Designing a minibinder against the Oenococcus oeni head-tail connector protein

Let's begin with a tryptophan. It sits on a helix near the end of our target, the head-tail connector protein from Oenococcus oeni, and offers a binder a broad, flat ring to lean against.

Here is the target: MADDSAVTPVAPVTPAIMQDYLKVEADESVLQDLITTSEIETQNAINSDIPLTVYRTYSVFNQAVKTLVDFLYFSRGDQSDQKVAYPLSYQFLLNNLRWKVLNDYII

And here is our starting minibinder, 89 residues long: SSEEELRRLQREVLEKFRRLINDPEFMEFLKQRMPDKAAMLKEVAERGPEVSDEEMDRIVDALLGGDLAFVKLAQKFKRRKAEEERRRQ

Predicted structure:
Amino acid sequence: MADDSAVTPVAPVTPAIMQDYLKVEADESVLQDLITTSEIETQNAINSDIPLTVYRTYSVFNQAVKTLVDFLYFSRGDQSDQKVAYPLSYQFLLNNLRWKVLNDYII
Amino acid sequence: SSEEELRRLQREVLEKFRRLINDPEFMEFLKQRMPDKAAMLKEVAERGPEVSDEEMDRIVDALLGGDLAFVKLAQKFKRRKAEEERRRQ
């Protein structure tokens, strides 16, 4: 059986992918803004010196971005000015990604 | 399972980290830039096998998972070593 840890580059997250993932017909520009925000947030949470083109080669990164876009999209009308904790599913994906990036690029 | 895969990945990182803190070039590089961390990691390296994988995991998590300045330093050292090896060959 093929080892899924040796994944080839996957398609980056796009508005069309998010429309299908979320089952919504939201404007592509709205989804693109959320995708961009989520990619940068995830990059900054690990290592901002590693470019997004590298992160996008990890399926876990793309799944983390989808999860965070989902969270941000459905919480975008929240009028609370308190920080809201990101979902546990995102945090699990982020932790997985961090260890993969540590192994491949840092150490 | 995905938990087993994560544990295997963590073990690989721990082995690489043990080799890194036993590399005199790295430890001198670290001492010049972060002397308090160098002193701590020198002590960890001297204890050798007496440091359990659980204790190493906590140290790795604190440094590689939580100390961005240390992560950038380790990455810089790795890039520098790779460039030096390329020039020698």

Every structure and every effect on binding here comes from computation, not laboratory measurement.

That tryptophan is the target's W99. Around it lie L6, L9, Q10 and V13 from the binder's helix 1, and V60 from helix 4. Farther along, binder E12 and K16 hydrogen-bond to target N103, while helix 5 meets target I106, I107 and the loop residue N47. We build each design on the running best, which for now is this starting sequence.

1. If the binder undergoes Q10W+Q75W, its complex with the target is predicted to form less readily. Q10 rests on target W99, while Q75 hydrogen-bonds to target N47 and touches I106. The tryptophans may be too bulky, but the variant cannot be placed reliably, and we can't blame either one alone.

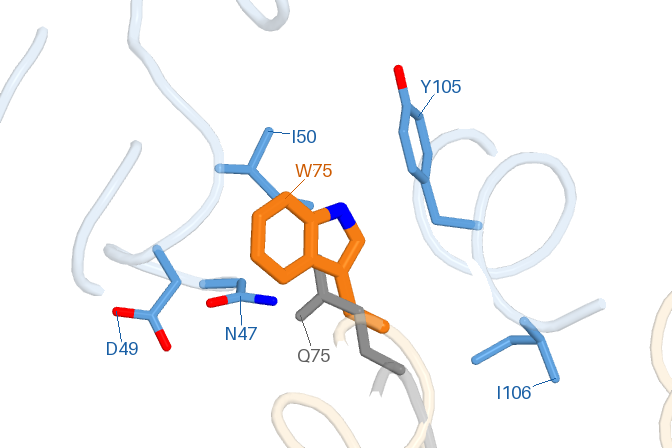
Q75W near target N47 and I106, with the old side chain in gray, the new one in orange and target residues in blue. Dashes in these pictures mark polar contacts in a single prediction; a bond that most other predictions lack is treated as absent in the text.

2. For the Q75M+K78M variant, predicted affinity falls sharply relative to the running best. Both positions are on helix 5, where K78 lies against target I107. The methionines remove a positive charge and the amide that bonds to target N47, and no convincing binding arrangement emerges.

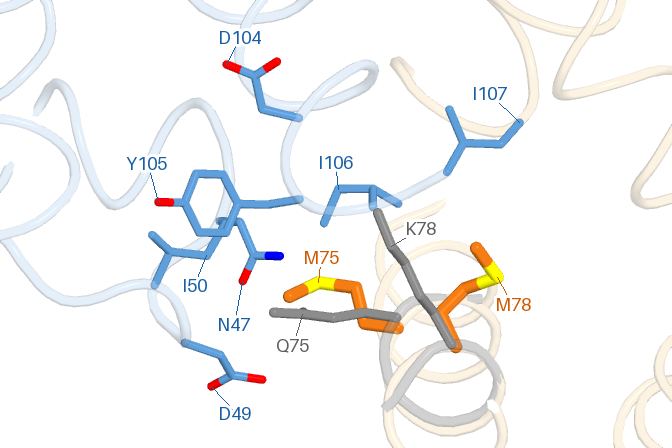
Q75M+K78M, overlaid on the earlier pose, beside target N47, I106 and I107.

3. Against the target, the K72W variant is predicted to perform worse than the running best. K72, on helix 5, only grazes the target's S48 and D49. The tryptophan's position is uncertain, but a large aromatic ring seems a poor partner for this polar, acidic loop.

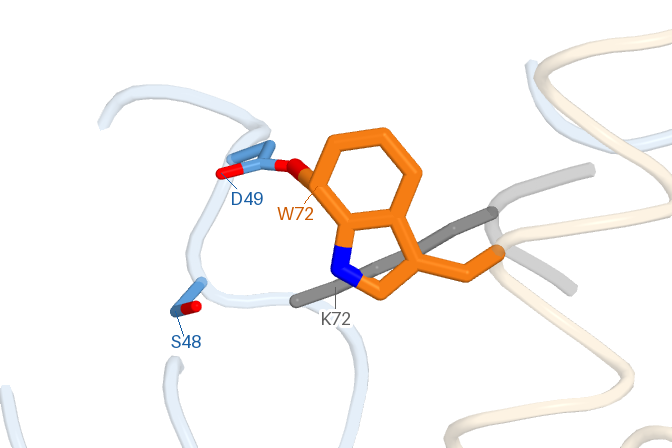
K72W beside target S48 and D49.

4. With L64D+K78H, the complex is expected to form far less readily. L64, on helix 4, makes a hydrophobic contact with target L102, where aspartate could mean burying a charge. Histidine may also fail to follow lysine along target I107. Without a dependable structure, both ideas remain inferences.

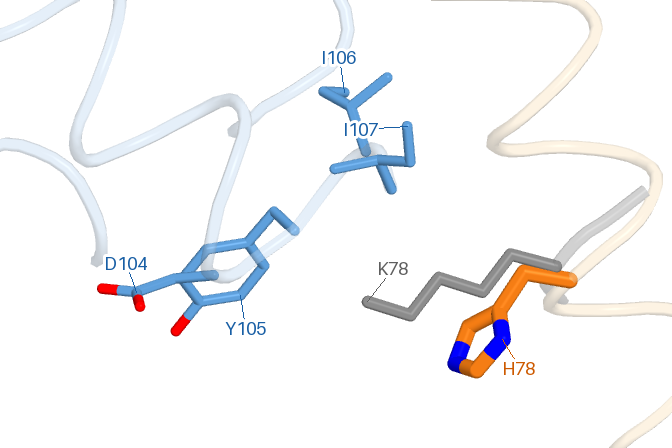
K78H, overlaid on the earlier pose, near target D104 through I107.

5. For K72R+Q75M, predicted affinity rises. Where lysine merely skims the target's loop, R72 forms a salt bridge with D49. M75 gives up the bond to target N47 but nestles against I50 and I106. Binder E12 also settles onto target N103, and K78 onto Y105. Charge pairing plausibly helps, though we can't divide the credit. We carry both substitutions forward.

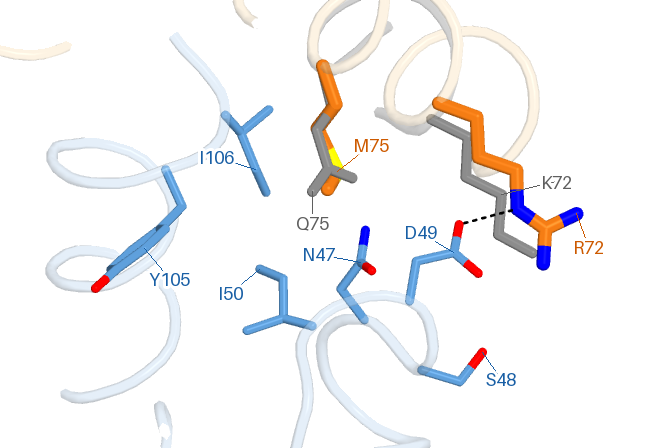
K72R+Q75M among target N47, D49, I50 and I106.

6. The K16I variant performs far worse than the running best in the prediction. From helix 1, K16 hydrogen-bonds to both the side chain and the backbone of target N103, and lies along I107. Isoleucine's side chain cannot make those bonds, which may be why the binder finds no clear seat.

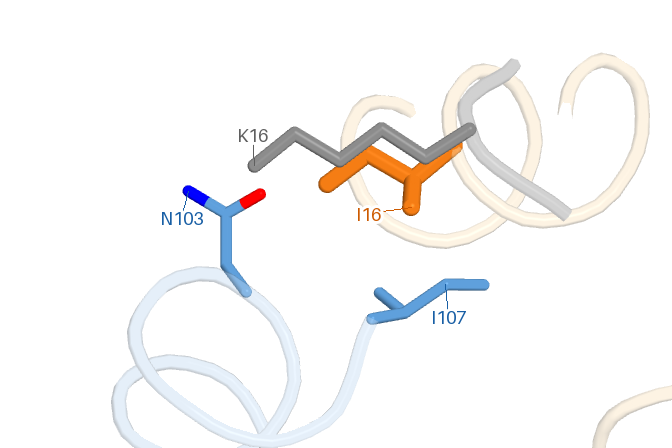
K16I, overlaid on the earlier pose, with target N103 and I107.

7. If the binder undergoes V13Y+K16T, the complex is predicted to form much less readily. V13 fits among target W99, N103 and I107, where tyrosine probably lacks room. Threonine, meanwhile, has little of lysine's reach toward N103. There is no trustworthy structure to check either explanation against.

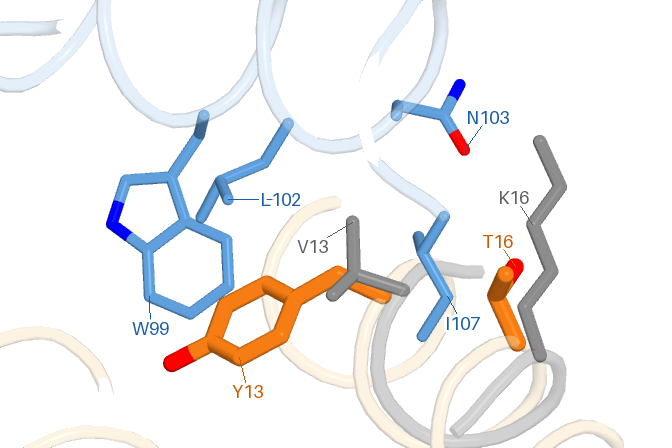
V13Y+K16T, overlaid on the earlier pose, facing target W99, L102, N103 and I107.

8. For the L20F variant, computed affinity falls. This helix 1 position touches target I107 with either side chain, and the differences appear elsewhere. Binder L6 leaves target W99 for F92 and N96, and E12 loses its packing against N103. Perhaps the larger ring nudges the whole helix.

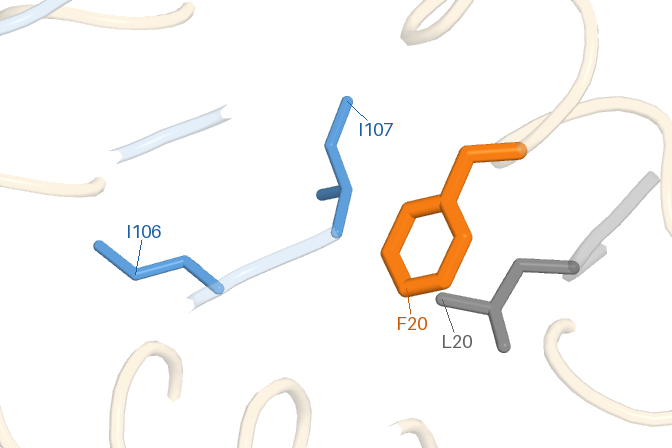
L20F next to target I106 and I107.

9. Against the target, F17I is predicted to do far worse than the running best. F17, on helix 1, presses against target I107, and with isoleucine the docking becomes uncertain. Both residues are hydrophobic, so the ring's size or shape seems to matter, for the interface or for the binder's own fold.

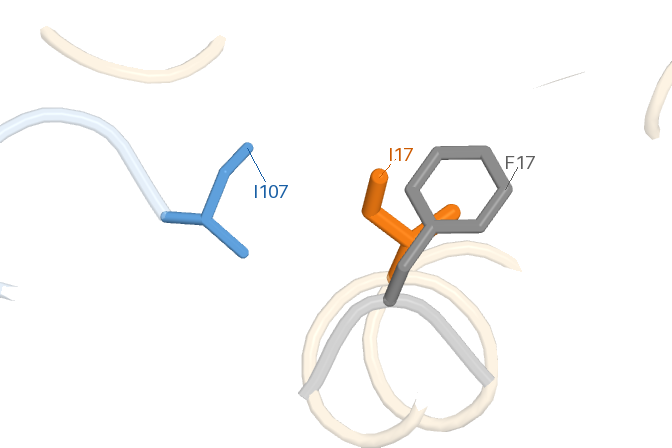
F17I beside target I107.

10. With L9Q+K78Q, the modelled complex forms far less readily. In the running best, L9 contacts target K100 and N103, while K78 lies against Y105 and I107 and hydrogen-bonds to the I107 backbone. We can't tell where the glutamines sit, and either could be responsible.

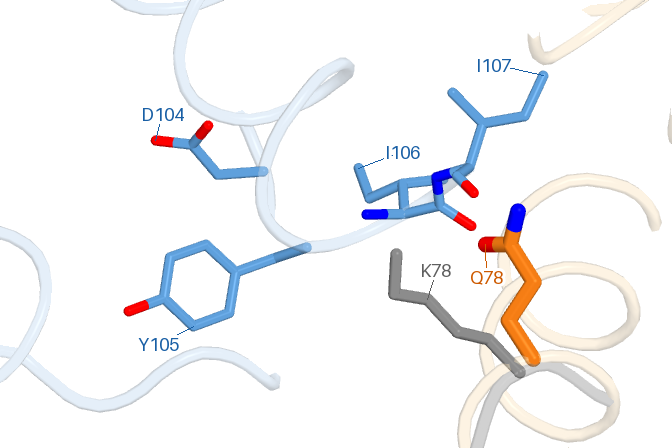
K78Q, overlaid on the earlier pose, near target Y105 and I107.

11. For S2T+L9G, predicted affinity drops steeply, and no reliable arrangement appears. S2 hardly reaches target F92, so suspicion falls on the glycine, although it isn't tested alone. It removes the side chain that meets target K100 and N103, and glycine tends to loosen helices.

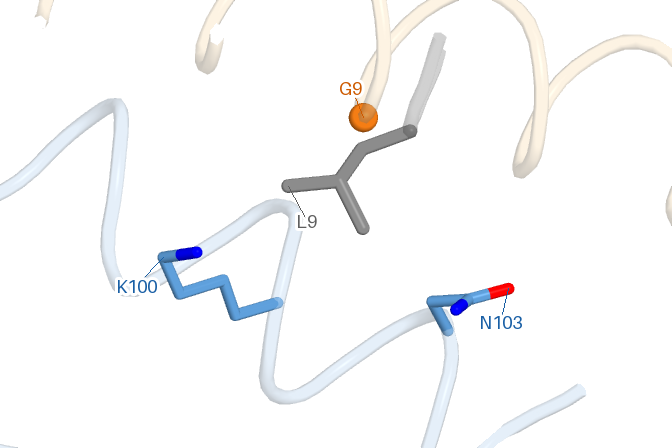
L9G opposite target K100 and N103.

12. The L9N variant is predicted to outperform the running best. Leucine simply rests against target K100 and N103, whereas asparagine touches W99 and K100 and hydrogen-bonds to N103. Binder L6 adds a contact with target N96, and K78 bonds to the D104 backbone, though E12 loses some packing. A short amide apparently suits this partly polar spot, and we keep it.

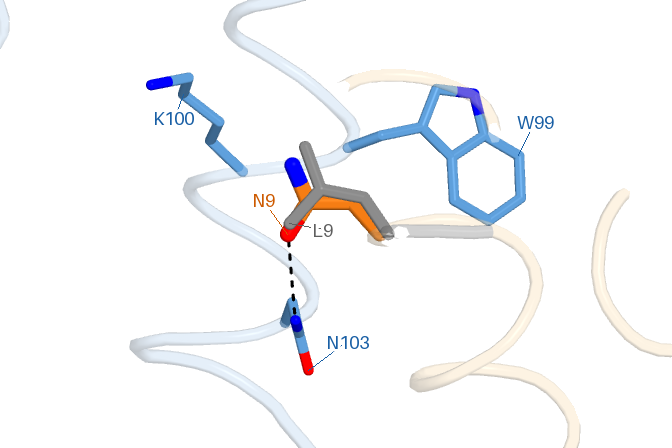
L9N with target W99, K100 and N103.

13. If the binder undergoes E5F, the complex is expected to form far less readily. E5, early in helix 1, lies against target K100 and makes a salt bridge with it. The variant's placement is unclear, but phenylalanine has no charge to offer, so losing that pairing is the likely cost.

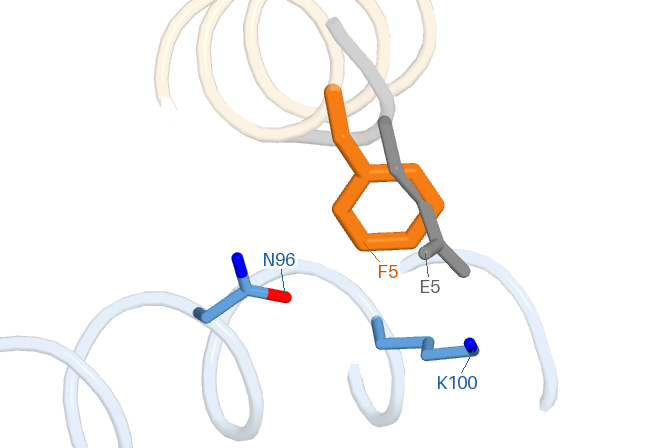
E5F near target N96 and K100.

14. For the D57V variant, modelled affinity rises. On helix 4, aspartate scarcely meets target W99, while valine packs against it. A nonpolar neighbour presumably suits the ring better than a charge does. The gain comes even as binder L20 leaves target I107 and K78 loses its bonds to the target backbone. D57V joins the running best.

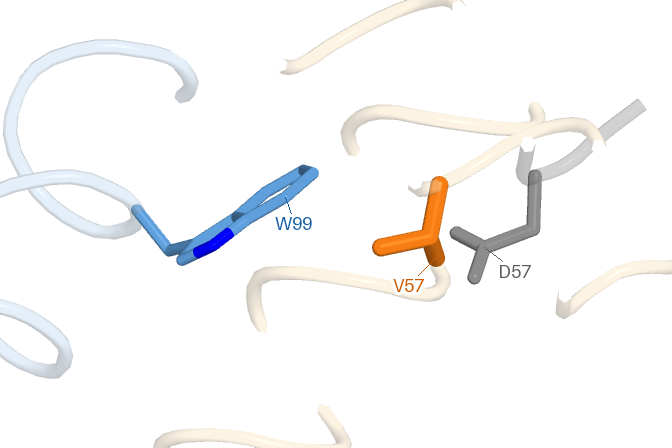
D57V beside target W99.

15. Against the target, V13L+K78Y is predicted to perform far worse than the running best. V13 is enclosed by target W99, L102, N103 and I107, so even leucine may crowd it. Tyrosine replaces the flexible lysine beside I107 with a rigid ring. The resulting geometry is too uncertain to tell these effects apart.

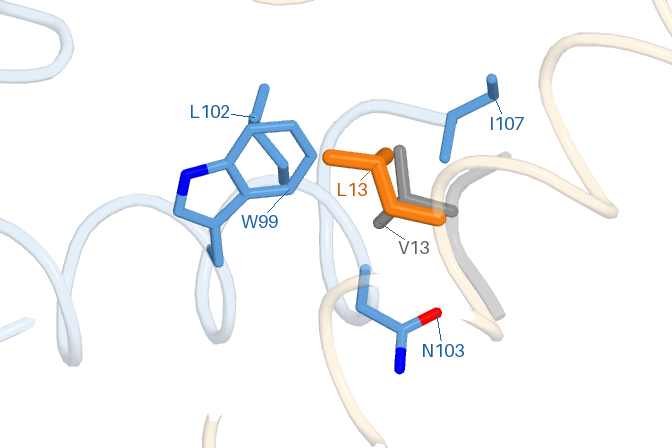
V13L, overlaid on the earlier pose, among target W99, L102, N103 and I107.

16. With Q10V+K16S, the complex is predicted to form much less readily. Valine keeps the contact with target W99. Serine still bonds to target N103 and touches I107, but lysine's bond to the N103 backbone is gone. Binder N9 also loses its bond to N103, and V13 its contact with I107. That thinner network may explain the result, though the valine could contribute.

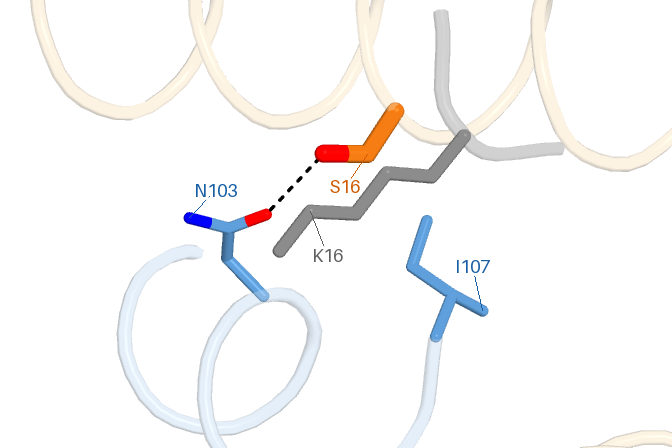
K16S facing target N103 and I107.

17. For L6V+D61L, computed affinity rises. The smaller V6 stays on target N96 but lets go of W99. On helix 4, an aspartate that just brushes target R98 becomes a leucine resting on W99. Binder L64 shifts from target L102 to I106, and S2 leaves F92. New hydrophobic cover for the tryptophan is a plausible cause, but the substitutions arrive together, and we keep both.

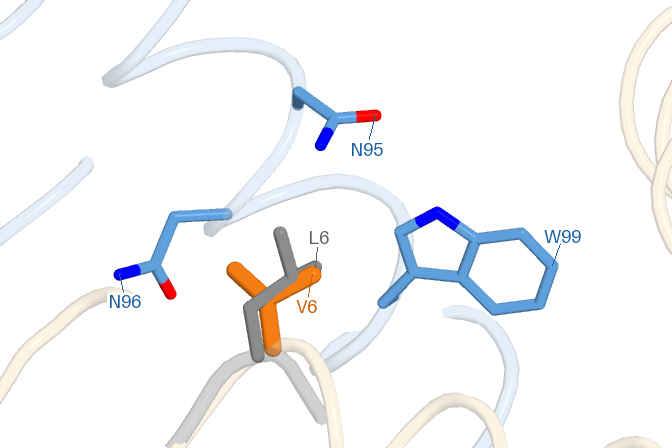
L6V near target N95, N96 and W99.

18. The K16F variant is predicted to fare far worse than the running best. Phenylalanine still touches target I107, but lysine's hydrogen bonds to N103 disappear. Binder F17 and L64 also come away from target I107, and V71 from I106. Hydrophobic contact alone doesn't seem enough at this position.

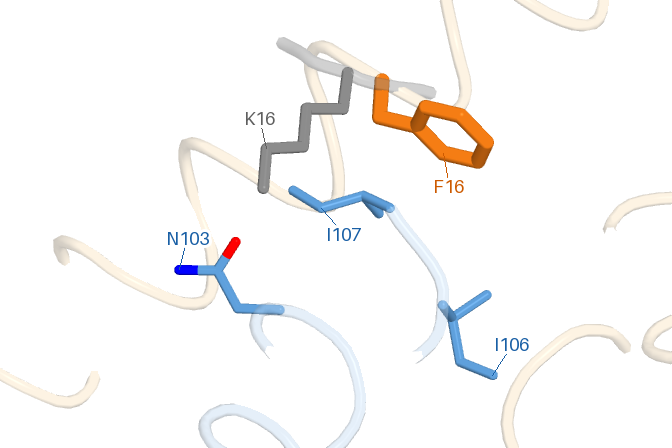
K16F with target N103, I106 and I107.

Our overall best is design 17, which carries L6V+L9N+D57V+D61L+K72R+Q75M. It has a confidently modelled interface and is predicted to bind far better than the start.

Here is its sequence: SSEEEVRRNQREVLEKFRRLINDPEFMEFLKQRMPDKAAMLKEVAERGPEVSDEEMVRIVLALLGGDLAFVRLAMKFKRRKAEEERRRQ

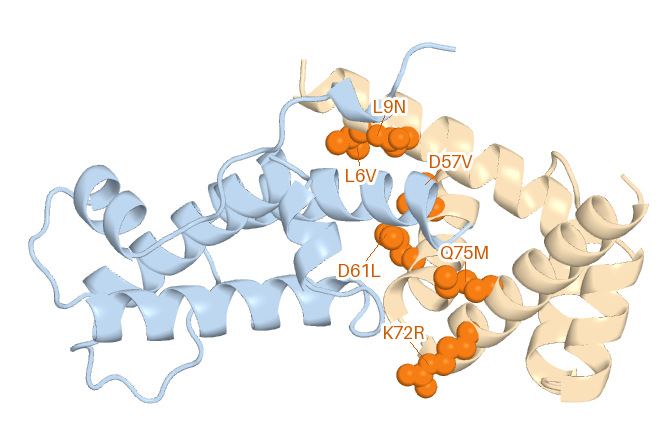
The whole final complex, with the target in pale blue, the binder in pale orange and side chains that differ from the start as orange spheres.

So what does this target want? Around its W99, the predictions favor aliphatic side chains: the binder's V13, V57, V60 and L61. At its N103 they favor hydrogen-bonding partners, namely a short amide at binder position 9, glutamate at 12 and especially lysine at 16. The target's I106 and I107 take nonpolar packing from binder F17, L64, V71 and the long chain of K78. At the edges, opposite charges pair up, binder E5 with target K100 and binder R72 with target D49.

The predictions argue against replacing the binder's K16, trading F17 for isoleucine, or putting the aromatic rings we've seen at positions 5, 20 and 72. Enlarging V13, putting a charge at 64 or glycine at 9, and replacing K78 also look unfavorable, though we only see those in paired substitutions, so we hold that advice more loosely.